# Designing a minibinder against Asp-hemolysin

The target is Asp-hemolysin, a protein from the fungal family Aspergillaceae, or possibly one domain of it.

Target sequence: MSSKKWVSICLLNTMSSTLSIRNASLSWGKWHEDGDQDNEISNSEVDNKTARSNESVKINSCGREGSPSGTMGGFEIYDGETKIGKIHWDCPWGGDNEFVVDERDEGYMVDVGSWSSQDAIGTVQVAVDKLD

The site spans several strands and their neighbouring loops. Here the target presents nonpolar Leu12, Met109, Ala127 and Leu131 among acidic Asp111 and Asp129 and polar Thr14, Ser53 and Asn54.

The starting binder is a helical protein of 94 residues: MKEEKFIDILALKEDFVTEYLEVLSAISELDEKEREKLEKKFAKLKKKIFYFIEKYGVSFFDIGEAVKYDKDAAEMIKEIIKELKELKEEIEKQ

This is the structural model for those sequences.
């Protein structure tokens, strides 16, 4: 049974170096395996995700069954020890969605594709590159 | 020269992303010596691309949407795609 409040973030790494995740956390909802809302994963499992050059990594979250809640949270993206930025969202039970990139290092590009302000945020394509 | 008035926005965005990623893949195959020079060329092109994206308020994934705001954007995107193809060919000759 799927939650109607969800986000799927497809990070495309267009850098030559590896993209990594840190400080994944949720205020509401759960993380889960791609394509399987019933298979919950931890903050640590999200933090262990990486994308090599020209690869994508998926990060998925949804509301919890049996609760009138959505998903709200975020994570930071890194190039080695350099923080690229912070991605966070709010897909609330009621009201409009929010999807934001904050704290971006000016030496990097973090480009966000389309997403829905209503219902589920949906699948958000994000491209990450280094500006030399 | 006679140009079609129809602009295929979907083709522009698909071609752009495809060619961008092909340059990235081609650079990854180079020896360190050749890579530095060609990475500098790609970096200059990246700055042009991301300036365009910021100027029109569009996405890397949907660059063709700029045509809705400025008809000249189609030619700019075509030129960017051409530059990406030319860089890819230069890399592949290494």
């Amino acid at each position: 049974m799927s939650s109607k409040k969800w986000v799927s973030i497809c990070l495309l790494n267009t850098m030559s170096s590896t993209l990594s995740i840190r400080n994944a956390s949720l205020s509401w909802g759960k993380w889960h395996e791609d394509g399987d809302q019933d298979n919950e994963i931890s903050n640590s499992e999200v933090d262990n995700k990486t994308a090599r050059s020209n690869e994508s990594v998926k990060i998925n979250s949804c509301g919890r069954e049996g609760s009138p809640s959505g998903t709200m949270g975020g994570f930071e993206i890194y190039d080695g020890e350099t923080k690229i930025g912070k991605i966070h969202w709010d897909c609330p039970w009621g009201g409009d969605n929010e999807f934001v990139v904050d704290e971006r290092d000016e030496g990097y590009m973090v480009d966000v594709g389309s997403w829905s302000s209503q219902d589920a945020i949906g699948t958000v394509q994000v491209a990450v590159d280094k500006l030399d | 020269m006679k140009e079609e008035k129809f602009i295929d926005i979907l083709a522009l965005k698909e071609d752009f992303v495809t060619e961008y990623l092909e340059v990235l893949s081609a650079i990854s195959e180079l020896d360190e010596k050749e890579r530095e020079k060609l990475e500098k060329k790609f970096a200059k092109l990246k700055k042009k691309i991301f300036y365009f994206i910021e100027k029109y308020g569009v996405s890397f994934f949907d660059i063709g949407e700029a045509v809705k705001y400025d008809k000249d954007a189609a030619e700019m995107i075509k030129e960017i795609i051409k530059e990406l193809k030319e860089l890819k060919e230069e890399i592949e000759k290494q």

All structures and outcomes here are computed, not measured, so real binding may differ. Each round mutates the template, meaning the best design so far. Target residues are always identified as such, and all others belong to the binder.

## Round 1

Q: Phe50 rests against target Met109 and Leu131, and Ser59 hydrogen-bonds to target Asp111. Do tryptophan in place of Phe50 and valine in place of Ser59 make a better binder?

A: No, a worse one is predicted, so the template stays. Trp50 adds contacts, including a hydrogen bond to target Asp129, but Val59 lacks serine's hydroxyl. Losing the bond to target Asp111 may outweigh the gain.

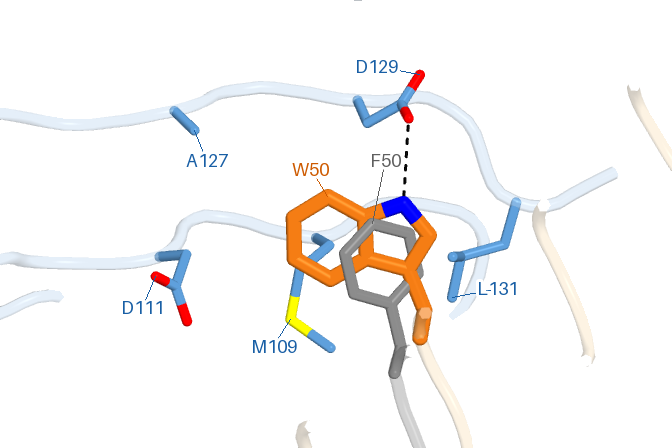
Tryptophan (new, orange) in place of Phe50 (old, gray), near target Met109, Asp129 and Leu131 (blue). Throughout, dashed lines are the polar contacts of just the one model drawn; the text goes by what most predictions agree on, which may be fewer bonds.

## Round 2

Q: In the binder's loop, Phe60 touches target Asp111 and Ala127, and Phe61 lies along target Gln125 to Ala127. What is the effect of proline in place of Phe50, valine in place of Phe60 and leucine in place of Phe61?

A: Strongly negative, by prediction. No reliable binding arrangement emerges. Three interface rings disappear at once, and proline may also distort helix 2.

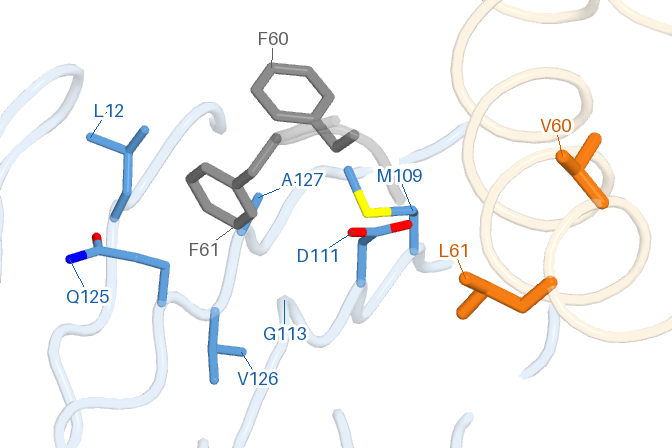
Leucine in place of Phe61 and valine in place of Phe60, overlaid on the earlier pose near target Asp111 and Ala127.

## Round 3

Q: Ala43 grazes target Asp132, and Ile53 grazes target Asp111. Would proline in place of Ala43, alanine in place of Ile53 and leucine in place of Phe60 be a step backward?

A: Yes, predicted binding worsens greatly. The binder shifts, Leu60 loses target Ala127, and helix 1 gives up several contacts, though others form. Proline within helix 2 may contribute, since it cannot donate a helical hydrogen bond.

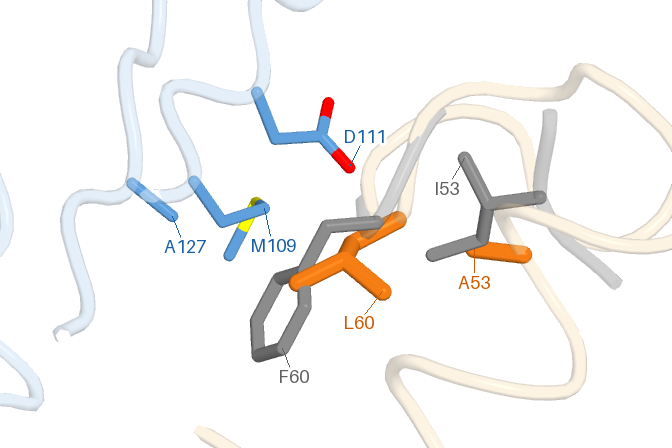
Leucine in place of Phe60 and alanine in place of Ile53, near target Asp111 and Ala127.

## Round 4

Q: Target Asp129 takes a hydrogen bond from Tyr20 and a salt bridge from Lys46. With arginine in place of Tyr20, glutamine in place of Lys46 and tyrosine in place of Phe60, does the binder hold on more tightly?

A: Seemingly not; its modelled grip loosens sharply, and its placement becomes uncertain. Neutral glutamine cannot keep the salt bridge, which is one plausible cause.

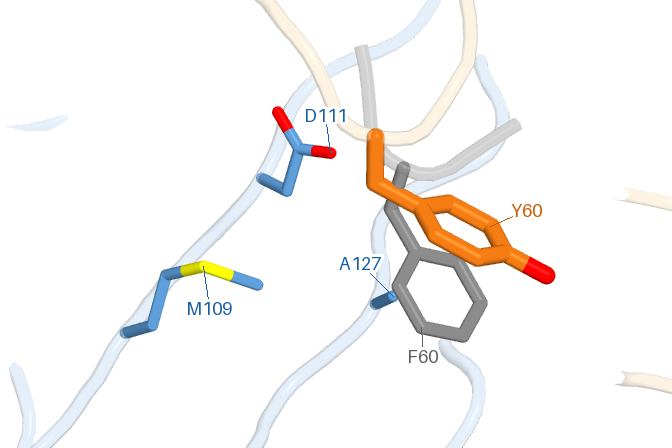
Tyrosine in place of Phe60, near target Met109, Asp111 and Ala127.

## Round 5

Q: Next to the salt-bridging Lys46, Lys47 brushes target Asp132. Do arginine in place of Lys46, glutamate in place of Lys47 and leucine in place of Phe61 improve the binder?

A: No, it is predicted to be much worse, with no dependable docking. Glutamate may repel target Asp132, and leucine may cover the strand less well than a ring.

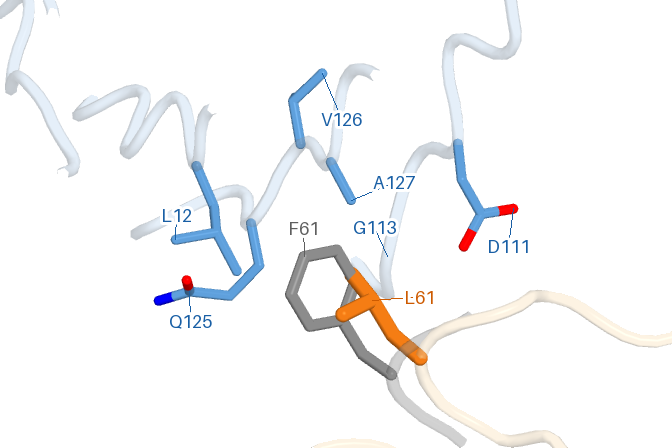
Leucine in place of Phe61, near target Gln125, Val126 and Ala127.

## Round 6

Q: Glu29, Gly64 and Ile91 have no lasting contact with the target. What is the effect of asparagine in place of Glu29, proline in place of Gly64 and leucine in place of Ile91?

A: Very negative in the prediction, which cannot place the binder reliably. Contacts do not explain this, though proline in helix 3 might disturb the nearby binding loop.

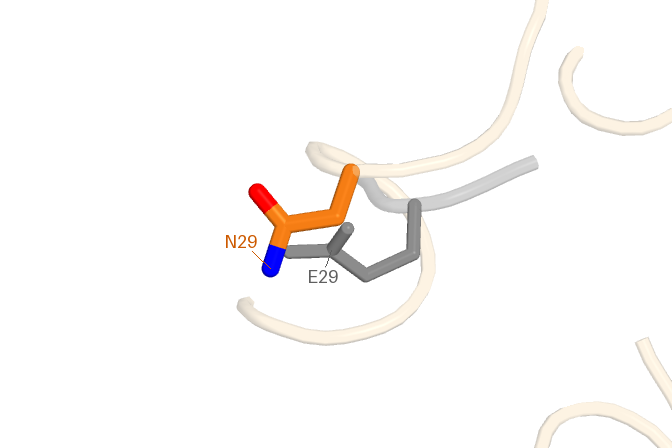
Asparagine in place of Glu29, with no target residue close enough to draw.

## Round 7

Q: Tyr20 meets target Thr14 and Asp129, Phe50 meets target Met109 and Leu131, and Phe60 meets target Asp111 and Ala127. Would phenylalanine in place of Tyr20, tyrosine in place of Phe50 and methionine in place of Phe60 be a step backward?

A: No, a predicted step forward, and this becomes the template. The binder shifts, with Phe20 against target Leu12 and Thr14, while Met60 keeps the backbone bond to target Asp111. Tyr50 hydrogen-bonds to both target Thr14 and Asp129. That double link may help, although no mutation is tested alone.

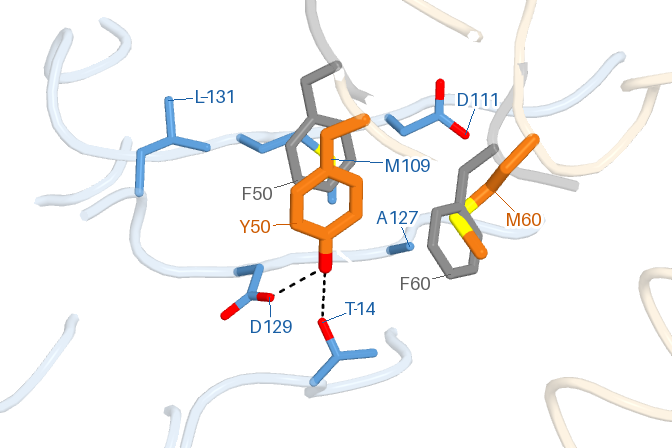
Tyrosine in place of Phe50 and methionine in place of Phe60, near target Thr14, Asp111 and Asp129.

## Round 8

Q: Leu24 covers target Leu12, Thr14 and Asn54, while Ile27 and Glu39 skim target Asn54. Does the variant with isoleucine in place of Leu24, lysine in place of Ile27 and lysine in place of Glu39 hold on more tightly?

A: Seemingly not; its predicted grip is far looser. Neither lysine finds a steady partner, and both Ile24 and Leu21 part from target Leu12. Poorer nonpolar packing along helix 1 may be responsible.

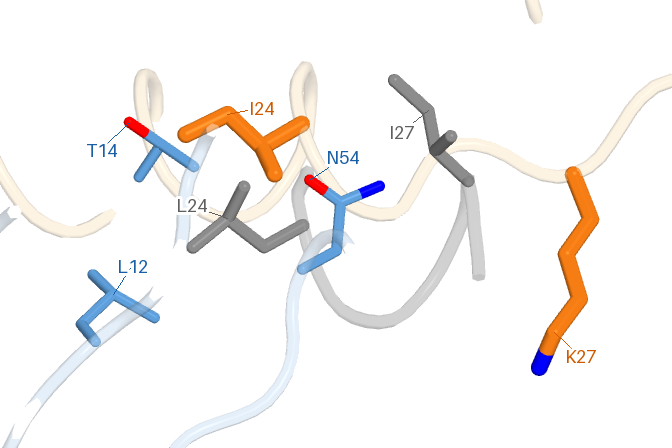
Isoleucine in place of Leu24 and lysine in place of Ile27, near target Leu12, Thr14 and Asn54.

## Round 9

Q: Lys47 leans on target Asp132, Ile53 grazes target Asp111, and Phe61 spans target Leu12, Gly113 and Gln125 to Ala127. Do histidine in place of Lys47, asparagine in place of Ile53 and lysine in place of Phe61 make a better binder?

A: No, a far worse one is expected, and its position is unresolved. Burying a charge where the ring sits is probably costly.

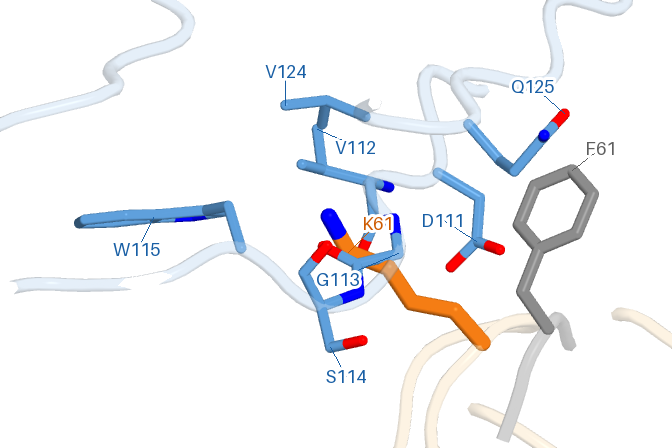
Lysine in place of Phe61, overlaid on the earlier pose near target Gly113 and Gln125.

## Round 10

Q: Leu21 and Phe61 both touch target Leu12. What is the effect of isoleucine in place of Leu21 and leucine in place of Phe61?

A: Strongly negative, as computed. Ile21 keeps target Leu12, while Leu61 loses it but retains its other partners. So small a contact change hardly explains the drop; side-chain shape may matter at either position.

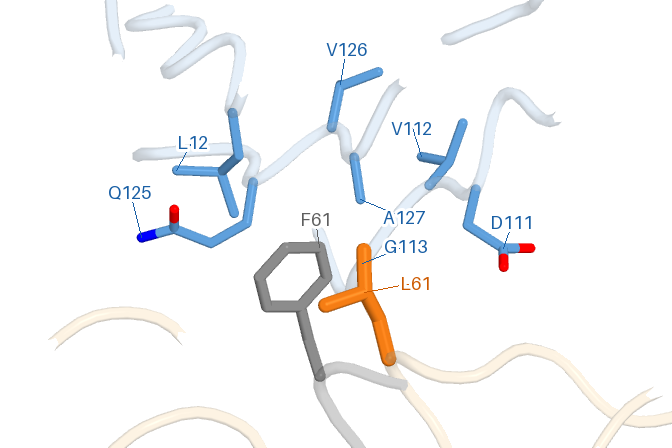
Leucine in place of Phe61, near target Leu12, Gly113 and Val126.

## Round 11

Q: Leu24 and, faintly, Ser28 touch target Asn54, and Met60 holds target Asp111. Would aspartate in place of Leu24, aspartate in place of Ser28 and leucine in place of Met60 be a step backward?

A: Yes, modelled binding worsens greatly. Asp24 loses target Leu12 and Thr14, and several hydrogen bonds vanish elsewhere, while Leu60 keeps methionine's contacts. A carboxylate probably suits the nonpolar patch poorly.

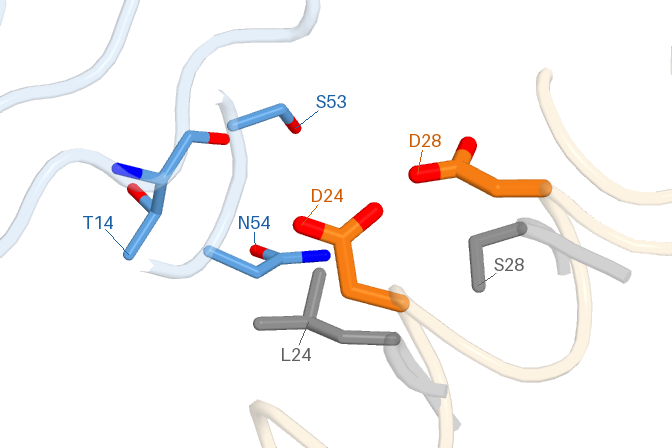
Aspartate in place of both Leu24 and Ser28, near target Thr14 and Asn54, with the old binder overlaid on the new pose.

## Round 12

Q: Glu39 skims target Ser53 and Asn54, Lys46 bonds to target Thr14 and Asp129, and Phe61 covers the strand around target Val126. Do glutamine in place of Glu39, valine in place of Lys46 and serine in place of Phe61 tighten the hold?

A: Seemingly not; the predicted hold weakens drastically, leaving no convincing complex. Removing the salt bridge and the ring together probably costs two anchors.

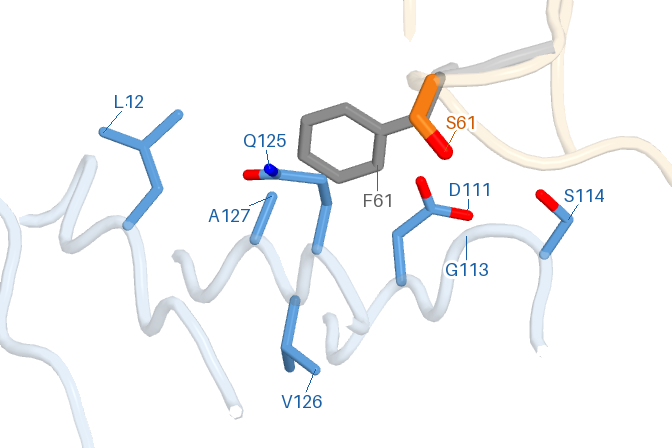
Serine in place of Phe61, overlaid on the earlier pose near target Gln125 to Ala127.

## Round 13

Q: Lys47 touches target Asp132, Tyr50 bonds to target Thr14 and Asp129, and Ile53 brushes target Asp111. Do aspartate in place of Lys47, phenylalanine in place of Tyr50 and leucine in place of Ile53 improve the binder?

A: No, it is predicted to be far worse. Phe50 still packs but loses both hydrogen bonds, and Asp47 disengages from target Asp132. The missing hydroxyl and like-charge repulsion could both contribute.

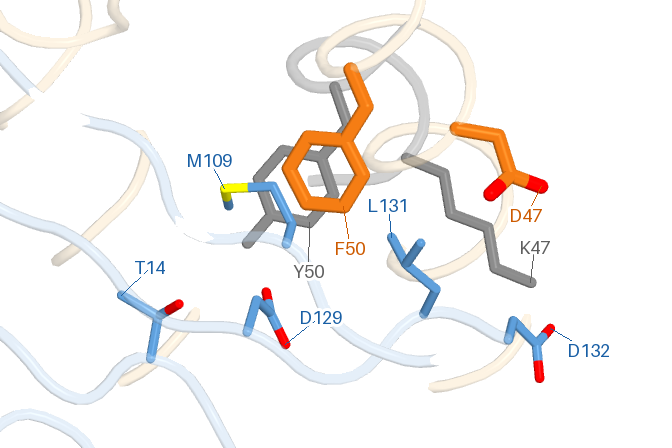
Phenylalanine in place of Tyr50 and aspartate in place of Lys47, near target Thr14, Asp129 and Asp132.

## Round 14

Q: Arg35 just reaches target Ser53 and Asn54, and Ser59 bonds to target Asp111 and Val112. What is the effect of histidine in place of Arg35, histidine in place of Tyr50 and arginine in place of Ser59?

A: Negative, by prediction. His50 touches only target Leu131, Arg59 loses target Asp111, and Lys46 trades its salt bridge for a hydrogen bond to target Asn54. The new contacts apparently cannot make up for those lost at the two aspartates.

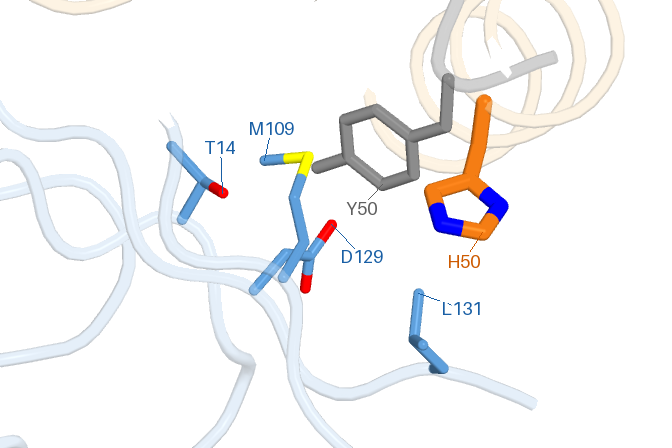
Histidine in place of Tyr50, near target Thr14, Asp129 and Leu131.

## Round 15

Q: Lys47 rests on target Asp132, and Asp62 grazes target Gly113 and Ser114. Would leucine in place of Lys47 and leucine in place of Asp62 be a step backward?

A: Yes, expected binding worsens sharply. Leu47 has no steady partner, Leu62 only brushes target Ser114, and Leu21 and Tyr50 each lose a contact. These polar edges may prefer polar side chains.

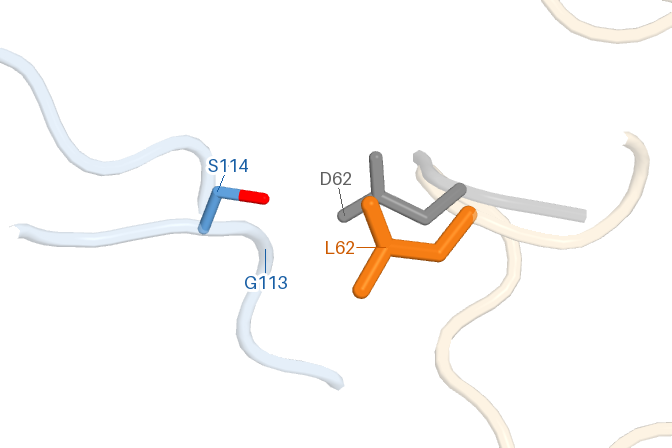
Leucine in place of Asp62, near target Gly113 and Ser114.

## Round 16

Q: Neither Lys44 in helix 2 nor Gly64 in helix 3 steadily touches the target. With proline in place of Lys44 and threonine in place of Gly64, does the binder hold on more tightly?

A: Seemingly yes, in the prediction, and both mutations join the template. Neither engages the target, and Ser59 loses its bond to target Val112, so contacts do not explain the gain. A subtle change in the binder's shape is possible.

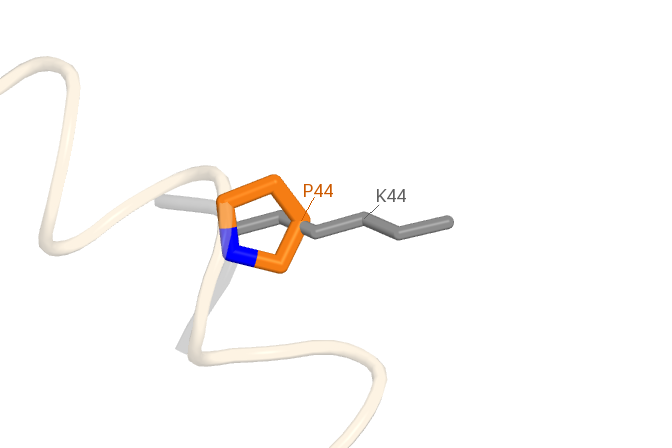
Proline in place of Lys44, with no target residue close enough to draw.

## Round 17

Q: Lys5 has no steady partner, Ser28 skims target Ser53 and Asn54, and Glu39 now bonds to target Asn54. Do glutamate in place of Lys5, asparagine in place of Ser28 and arginine in place of Glu39 make a better binder?

A: Yes, they are predicted to, giving a new template. Asn28 hydrogen-bonds to target Asn54 and the backbone of target Ser53. Arg39 bonds to that serine too and lies against target Ser16, while Glu5 stays unengaged. The longer polar side chains plausibly reach this patch better.

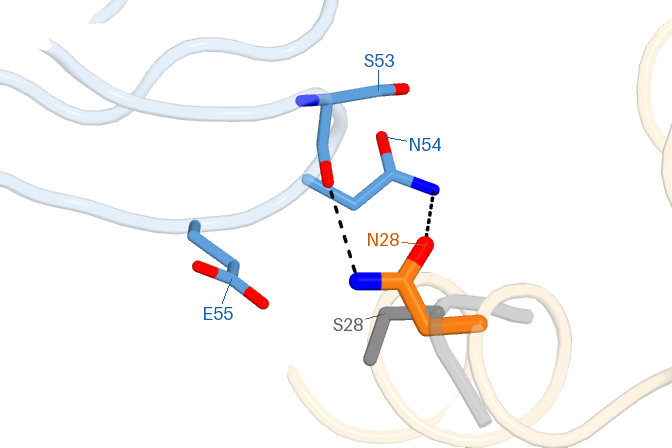
Asparagine in place of Ser28, near target Ser53, Asn54 and Glu55.

## Round 18

Q: Phe20 touches target Thr14, Leu21 touches target Leu12, and Asn28 bonds to target Ser53 and Asn54. What is the effect of leucine in place of Phe20, methionine in place of Leu21 and histidine in place of Asn28?

A: Strongly negative, as modelled. Leu20 loses contact, Met21 keeps it, and His28 swaps target Asn54 for target Glu55. The missing ring or the redirected hydrogen bond may be the cost.

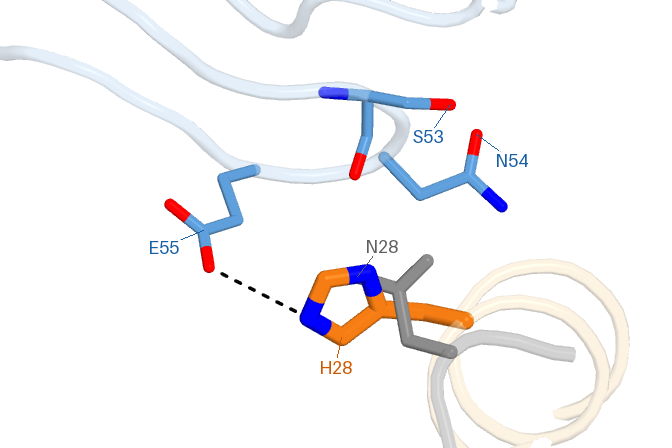
Histidine in place of Asn28, near target Ser53, Asn54 and Glu55.

## Round 19

Q: Lys46 and Tyr50 each link target Thr14 and Asp129. Would histidine in place of Lys46 and phenylalanine in place of Tyr50 be a step backward?

A: Yes, predicted binding worsens greatly. His46 offers target Asp129 only a hydrogen bond, and Phe50 forms none. A new salt bridge from Lys47 to target Asp132 apparently cannot replace that network.

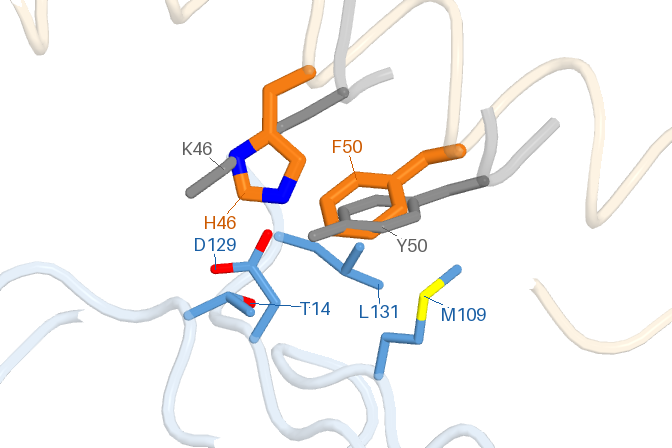
Phenylalanine in place of Tyr50 and histidine in place of Lys46, near target Thr14 and Asp129.

## What this target wants

The best design comes from round 17 and also carries the mutations of rounds 7 and 16. It is predicted to bind far better than the start, with a confidently modelled interface.

Final sequence: MKEEEFIDILALKEDFVTEFLEVLSAINELDEKEREKLRKKFAPLKKKIYYFIEKYGVSMFDITEAVKYDKDAAEMIKEIIKELKELKEEIEKQ

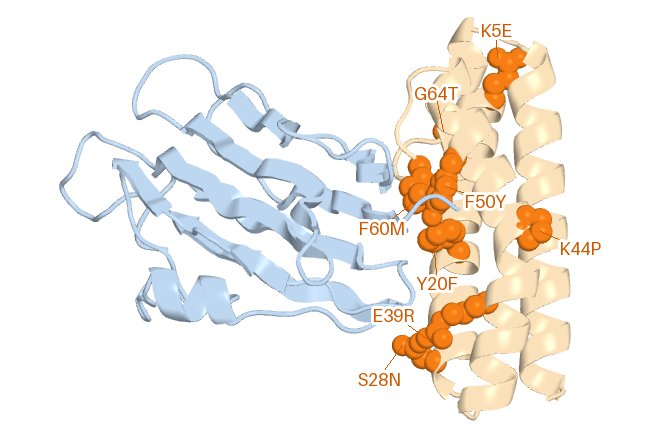
The final complex, with the target pale blue, the binder pale orange and side chains that differ from the start as orange spheres.

On helix 2, the predictions favor the positive charge of Lys46 and the hydroxyl-bearing ring of Tyr50, both linking target Thr14 and Asp129. In the loop, they favor small, polar Ser59 and the backbone of Met60 bonding to target Asp111, with aromatic Phe61 along target Gln125 to Ala127. On helix 1, they favor nonpolar Phe20, Leu21 and Leu24 over target Leu12 and Thr14. Nearby, the hydrogen-bond donors Asn28 and Arg39 suit the patch at target Ser53 and Asn54.

The predictions disfavor variants that remove the ring of Phe61, replace Lys46 or Tyr50, or put an acid at binder position 24 or 47. Proline calls for caution, appearing in losing variants at binder positions 43, 50 and 64 but in a winning one at 44. Because every round combines mutations, each single-position preference remains an inference.